# Fitting a helical minibinder to FliW

The starting design is a 63-residue minibinder that lays two of its three helices against flagellar assembly factor FliW from Acidothermus. All structures and binding effects described here come from computation rather than measurement.

The target sequence: MPYTADRRTTVTATAVDVPIINVAGSLAGFPDAHRFALVRVRPDTPLLFRMVCLDLPGLEFVAAAPFPFFPEYAPEIDDETAERLELTSSADAVLLVLLTVGPTIAETTANLFAPIVVNVHTGMASQVPLVGSGYSLREPLRRPT

The starting binder: MDFEDMSPEEREEYLEELEEMIFDEGLRFVEERGRENPAQAANLILAMLYFGGRGAEALLAAL

In silico complex, binder last:
């Protein structure tokens, strides 16, 4: 019962300020992984995150905003997904994509096939396979010309 | 050396470098393509606001 000053009291402003998203269904083939803390890599520029699973200790992913490297990326979110996530407008949702981090940054790829759609008002999220879109599961990060 | 073989400090440095590149490309995207891609630019700015970064001001100024 007593709260100690050890690891639990090292809950920093970062831990208090860390968004937690709730992923419905399966994420990357992990059906028991639902709650994720989005830990900012840089506090001032939160475009890259460690997605730390709170349900399965040791499970984490790297996720990023897609548009800096993929300016033409235009996923269509169907009505079923919008209803499941309680989205009423595109202004309610943020997109993230999982990265597979390579030995060098030039070898890192992004999963443009199955973005994670996050409702910014509720934290509800879903990974959405864009079947038939032609988007790649492993699109290399390339600097736009 | 694979990312998983790095020490925790090496992984942190790697991810910090990667994030800096992503942010720099984000500024470039907004400045050069944002007017032609307003939905994508708005989504990027919304992400910055939702996740609490001061970088949203820089992205807005680039529009």
């Amino acid at each position: 019962m007593p709260y100690t000053a050890d690891r639990r009291t090292t809950v920093t402003a970062t831990a208090v300020d860390v968004p937690i998203i709730n992923v419905a269904g399966s994420l990357a083939g992990f059906p028991d992984a639902h709650r994720f803390a989005l830990v900012r890599v840089r506090p001032d520029t939160p475009l890259l995150f460690r997605m730390v699973c709170l349900d399965l200790p040791g499970l984490e992913f790297v996720a990023a905003a897609p548009f800096p490297f993929f300016p033409e990326y235009a996923p269509e979110i169907d009505d079923e997904t919008a209803e499941r996530l309680e989205l009423t407008s595109s202004a309610d949702a943020v997109l993230l994509v999982l990265l597979t981090v390579g030995p060098t940054i030039a070898e890192t790829t992004a999963n443009l096939f199955a973005p994670i759609v996050v409702n910014v008002h509720t934290g509800m999220a879903s990974q959405v396979p864009l079947v038939g879109s032609g988007y790649s599961l492993r699109e290399p990060l390339r600097r736009p010309t | 050396m694979d990312f998983e073989d790095m020490s925790p400090e090496e992984r942190e440095e790697y991810l910090e470098e990667l994030e800096e590149m992503i942010f720099d490309e984000g500024l470039r995207f907004v400045e050069e393509r944002g007017r032609e891609n307003p939905a994508q630019a708005a989504n990027l700015i919304l992400a910055m606001l939702y996740f609490g970064g001061r970088g949203a001001e820089a992205l807005l100024a680039a529009l």

Binder helix 1 runs across a hydrophobic surface that includes FliW's Val41, Leu48, Phe69 and Ile105. Helix 2 covers target Phe67 and Val94 and ends near Phe49. Each variant is built on the best design so far, the baseline, and compared with it.

## The two contact helices

What does Leu15Val/Gly53Ile do? It is predicted to weaken binding sharply. In helix 1, Leu15 rests on target Val41, Leu48, Arg50 and Val62, while the binder's loop residue Gly53 only grazes FliW. The variant cannot be placed reliably. Valine may be too short, or isoleucine may strain a turn suited to glycine.

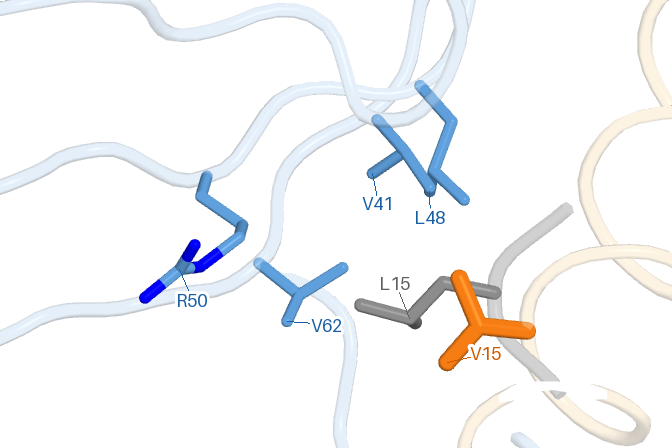
Leu15Val beside target Val41, Leu48, Arg50 and Val62, with the old side chain gray, the new one orange and target residues blue. Dashes in these pictures mark polar contacts in a single prediction; the description keeps to bonds found in a majority of the models.

How does Leu46Phe/Tyr50Phe fare in helix 2? It underperforms in silico. Binder position 46 trades target Val94 and Val120 for Ala91, while position 50 stays on Val120 without its hydroxyl. Exchanging two valines for a small alanine may mean poorer packing, though either change could be responsible.

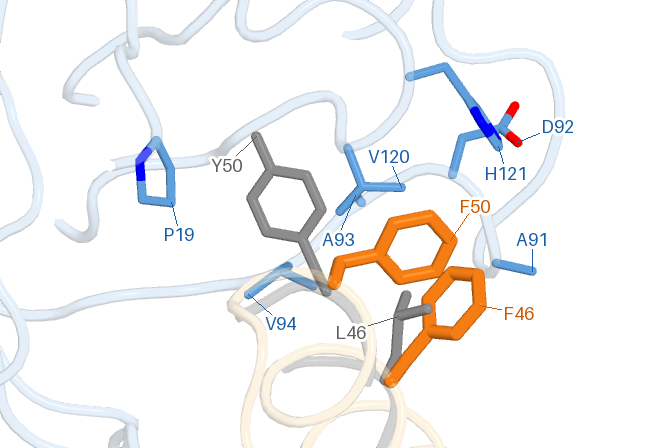
Leu46Phe/Tyr50Phe near target Ala91, Val94 and Val120.

Does Met1Gln/Phe29Trp help? The pair is predicted to be harmful. The binder's terminal Met1 merely brushes target Pro103, and Phe29 in helix 1 leans on target Pro71. Tryptophan may be too bulky there, but the variant's position is too uncertain for contacts to explain the result.

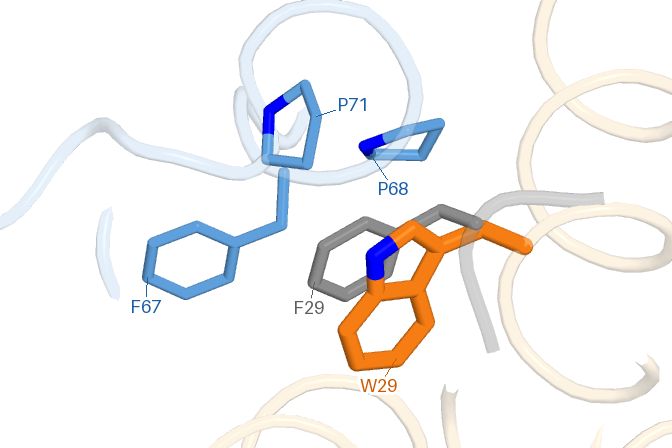
Phe29Trp with target Phe67, Pro68 and Pro71.

What about Leu18Trp, midway along helix 1? It is predicted to diminish binding. Leu18 sits against target Leu48 and Ile105, and no dependable pose emerges with tryptophan. Its rigid double ring probably fits this hydrophobic patch less well than leucine does.

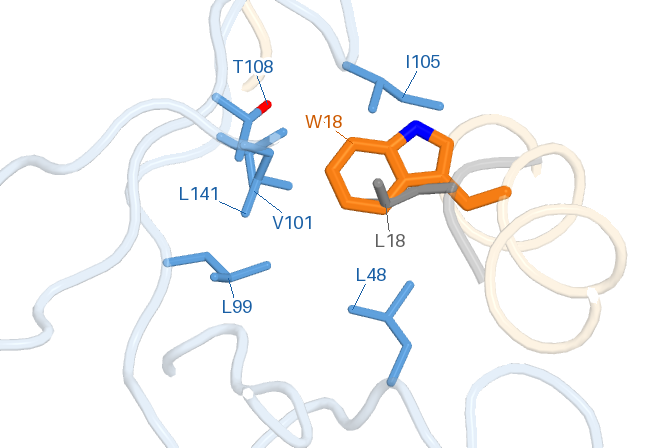
Leu18Trp among target Leu48, Leu99, Ile105 and Leu141.

## Helix 2 and the target loop around Pro46

What follows from Leu44Trp/Leu46Ala? Predicted binding falls steeply. In the baseline, binder Leu44 meets target Leu47 and Pro68, and binder Leu46 meets target Val94 and Val120. The variant has no clear placement, but it plausibly crowds one site while leaving a gap at the other.

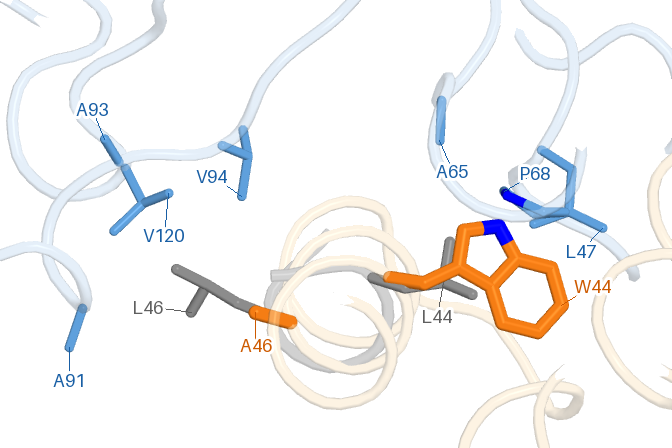
Leu44Trp/Leu46Ala near target Leu47, Pro68, Val94 and Val120.

How does the neighboring pair Ala47Val/Met48Ala perform? It is predicted to boost binding and becomes the baseline. Binder Ala47 touches only target Val94, whereas valine also reaches Phe49 and Leu96. At binder position 48, methionine's contacts with target Thr45 and Leu47 give way to alanine's with Pro46.

Nearby, binder Phe51 exchanges target Pro46 and Leu96 for Ile21 and Val118. Valine may fill spare hydrophobic space while alanine lets the helix settle, but the credit belongs to the pair.

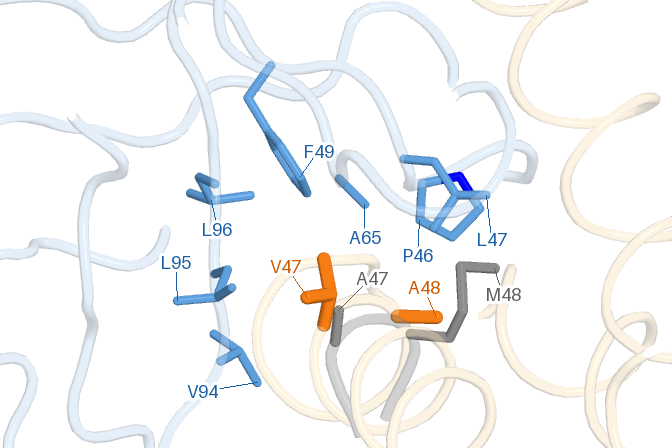
Ala47Val/Met48Ala with target Pro46, Phe49, Val94 and Leu96.

What happens with Glu20His/Ala48Arg? The variant underperforms badly in silico. Glu20 in helix 1 hardly engages target Arg42, while binder Ala48 lies against target Pro46. The new contacts are uncertain, though a long, charged arginine may be hard to accommodate so close to the target loop.

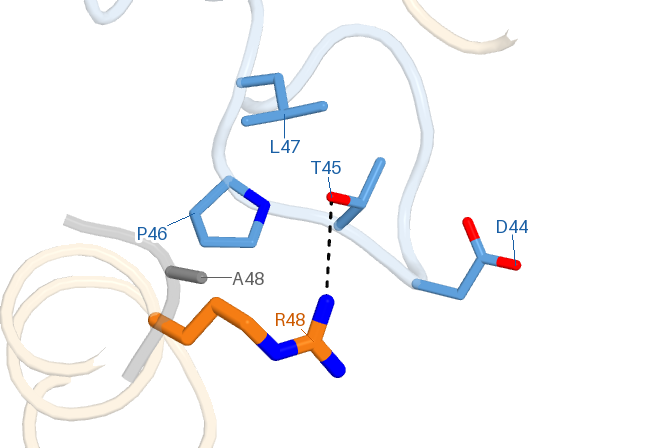
Ala48Arg beside target Asp44, Thr45, Pro46 and Leu47.

And Phe23His/Leu46Trp, with a change in each contact helix? It is predicted to be very harmful, leaving no convincing pose. Binder Phe23 covers target Thr45, Pro46 and Leu47, and binder Leu46 rests on target Val94. Histidine may be too polar for the first patch, or tryptophan too large for the second.

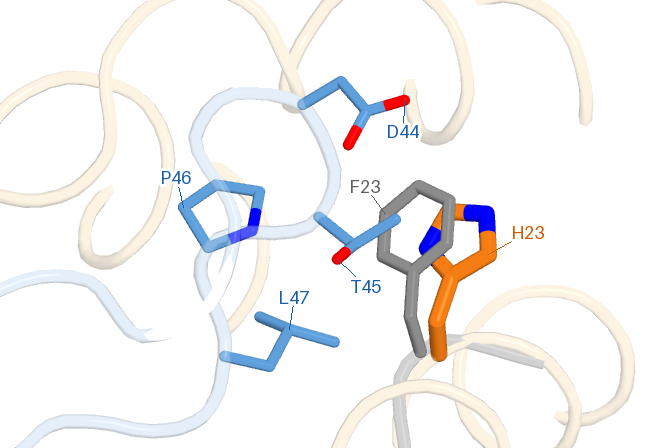
Phe23His with target Thr45, Pro46 and Leu47.

What does Phe51Tyr do at the end of helix 2? It is predicted to strengthen binding and is carried forward. The ring stays on target Pro19, Ile21, Leu38 and Phe49 but leaves Val118 and Val120, and its backbone still hydrogen-bonds to target Arg40. No new hydrogen bond appears for the added hydroxyl, so the contacts do not explain the gain.

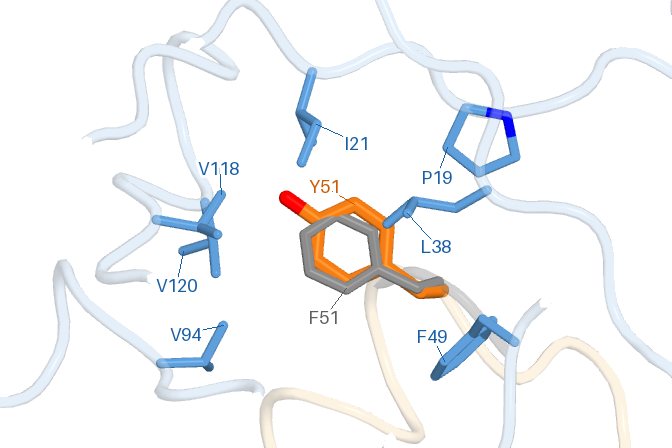
Phe51Tyr among target Pro19, Ile21, Leu38 and Phe49.

## Polar contacts along the helices

Does Glu16Asn in helix 1 make a difference? It is predicted to be harmless but no real help, so the baseline keeps glutamate. Glu16 lies against target Val41 and Arg42, and asparagine retains only Arg42. Meanwhile, binder Glu19 gains packing against that arginine and a hydrogen bond to the backbone of target Leu48, which may compensate.

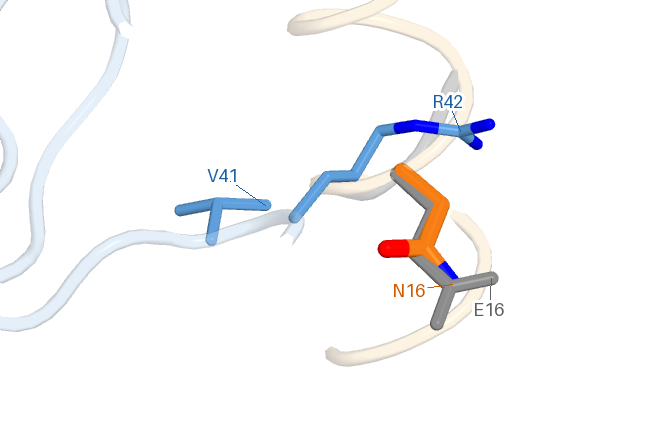
Glu16Asn next to target Val41 and Arg42.

How does Tyr14Phe/Asn43Phe compare? It is predicted to diminish binding greatly. Besides packing on FliW, binder Tyr14 hydrogen-bonds to target Thr108 and the backbone of Gly102, Thr104 and Ile105. In helix 2, Asn43 bonds to the backbone of target Ala93 and Leu95. Phenylalanine's side chain can make none of these bonds, which may be why the variant finds no trustworthy fit.

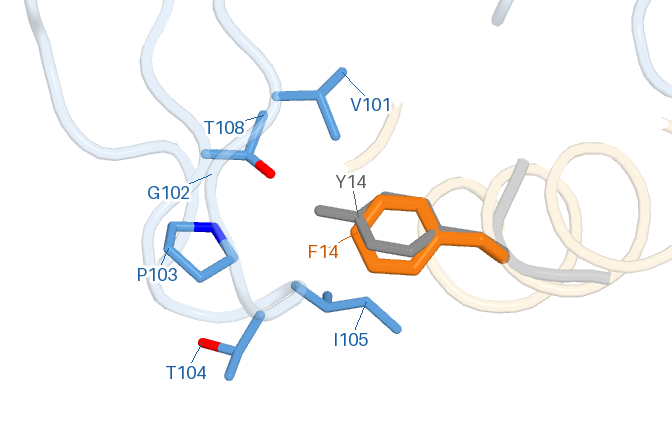
Tyr14Phe beside target Gly102, Thr104, Ile105 and Thr108.

What comes of Leu15Ile/Glu19Met? It underperforms by a wide margin in silico, and the binder shifts on FliW. Position 15 leaves target Val41, Arg50 and Val62 for Phe69. Position 19 leaves target Val41, Thr45 and Leu48 for Ile105 and Leu141, losing its hydrogen bond to Thr45. That polar link, leucine's shape or both may help keep helix 1 in register.

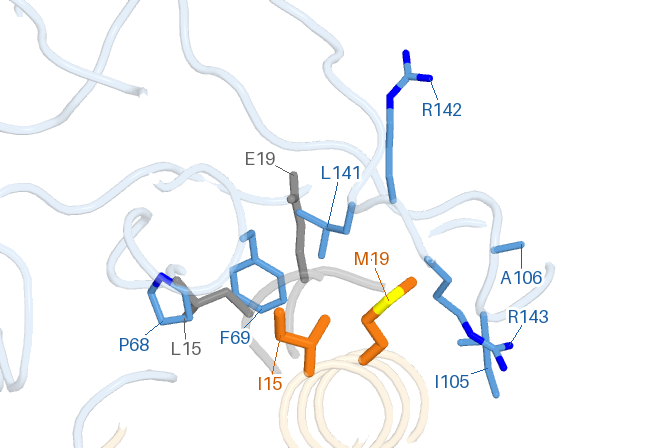
Leu15Ile/Glu19Met near target Phe69, Ile105 and Leu141, with the old binder laid onto the new pose.

Is Asp2His/Asn43Lys an improvement? No, it is predicted to weaken binding severely. Binder Asp2 only skims target Pro103, whereas binder Asn43 nestles against target Phe67 and Val94 while making its hydrogen bonds. The variant's placement is unresolved, but lysine seems the likelier cause: it is longer, charged and unable to both donate and accept hydrogen bonds as an amide does.

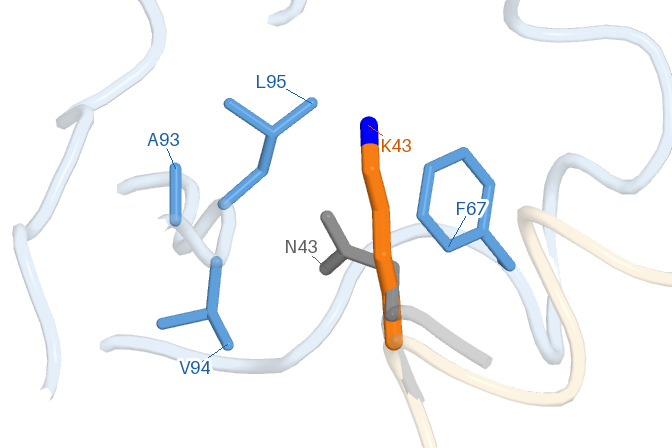
Asn43Lys with target Phe67, Ala93, Val94 and Leu95, the variant laid onto the earlier design's pose.

Where does Glu19Tyr/Leu44His lead? It leads to a large predicted loss of binding, with no reliable pose. Binder Glu19 hydrogen-bonds to target Thr45, and binder Leu44 sits on target Leu47 and Pro68. A bulky ring could disrupt the former contact, and a polar histidine could suit the latter poorly.

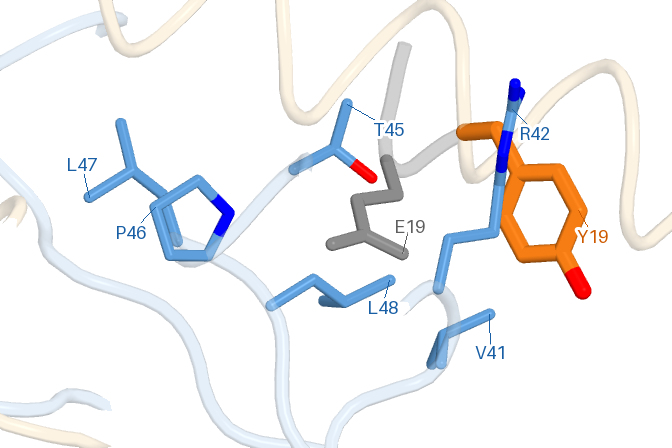
Glu19Tyr near target Val41, Arg42, Thr45 and Leu48, the variant laid onto the earlier design's pose.

## The connecting loop and the middle of helix 1

What is the effect of Glu20Lys/Asn37Tyr? It outperforms the baseline in silico, and both changes are kept. Binder position 20 makes only glancing contact with target Arg42, whichever charge it carries. In the loop before helix 2, Asn37 scarcely reaches target Pro71, but tyrosine lies against Pro71 and Glu72 and hydrogen-bonds to the latter.

Binder Arg33 loses its packing on that proline and its salt bridge to that glutamate. The tyrosine's contacts plausibly outweigh this loss, although neither change is tested alone.

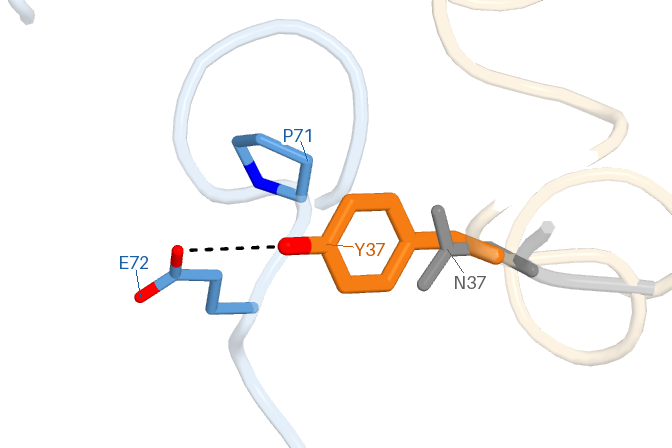
Asn37Tyr with target Pro71 and Glu72.

How does Leu18Phe fare? It is predicted to be harmful, so leucine stays. Phenylalanine keeps target Leu48 and Ile105 and adds Leu99, Thr108 and Leu141. Elsewhere, however, binder Glu25 loses target Pro68, binder Ala48 loses target Pro46, and binder Lys20 comes close to FliW's similarly charged Arg42. As with tryptophan here, extra bulk may disturb how the whole binder sits.

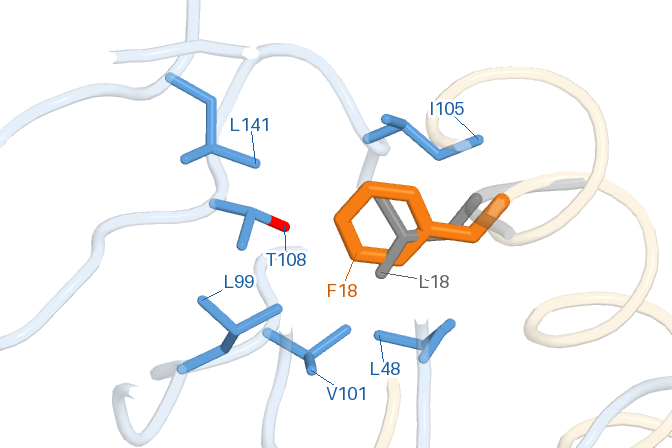
Leu18Phe among target Leu48, Leu99, Ile105, Thr108 and Leu141.

## The whole interface

The best design carries Glu20Lys/Asn37Tyr/Ala47Val/Met48Ala/Phe51Tyr. It far outperforms the starting design in silico, and its interface is predicted with confidence.

Its sequence: MDFEDMSPEEREEYLEELEKMIFDEGLRFVEERGREYPAQAANLILVALYYGGRGAEALLAAL

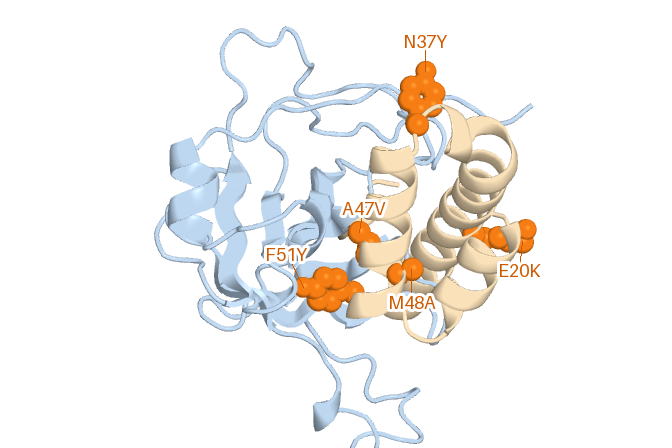
The final complex, with FliW pale blue, the binder pale orange and side chains that differ from the start as orange spheres.

## What FliW wants from a binder

The predictions favor a hydrophobic face with carefully sized side chains. On helix 1, Leu15, Leu18, Met21, Ile22 and Phe23 cover the surface around target Val41, Leu47, Leu48, Phe69 and Ile105. On helix 2, the favored set is leucine at 44 and 46, valine at 47 paired with alanine at 48, and tyrosine at 51.

They also favor hydrogen-bonding side chains around that face: binder Tyr14 at the target loop containing Gly102, binder Glu19 at target Thr45, and binder Asn43 at the backbone of target Ala93 and Leu95. Binder Tyr37, introduced together with Lys20, offers a ring and a hydroxyl to target Pro71 and Glu72.

The clearest thing to avoid is a large aromatic at binder position 18, where added contacts can accompany weaker predicted binding. Paired changes argue, less specifically, against rings at 44 and 46, arginine at 48, histidine at 23, valine or isoleucine at 15, and replacing the hydrogen-bonding residues at 14, 19 and 43.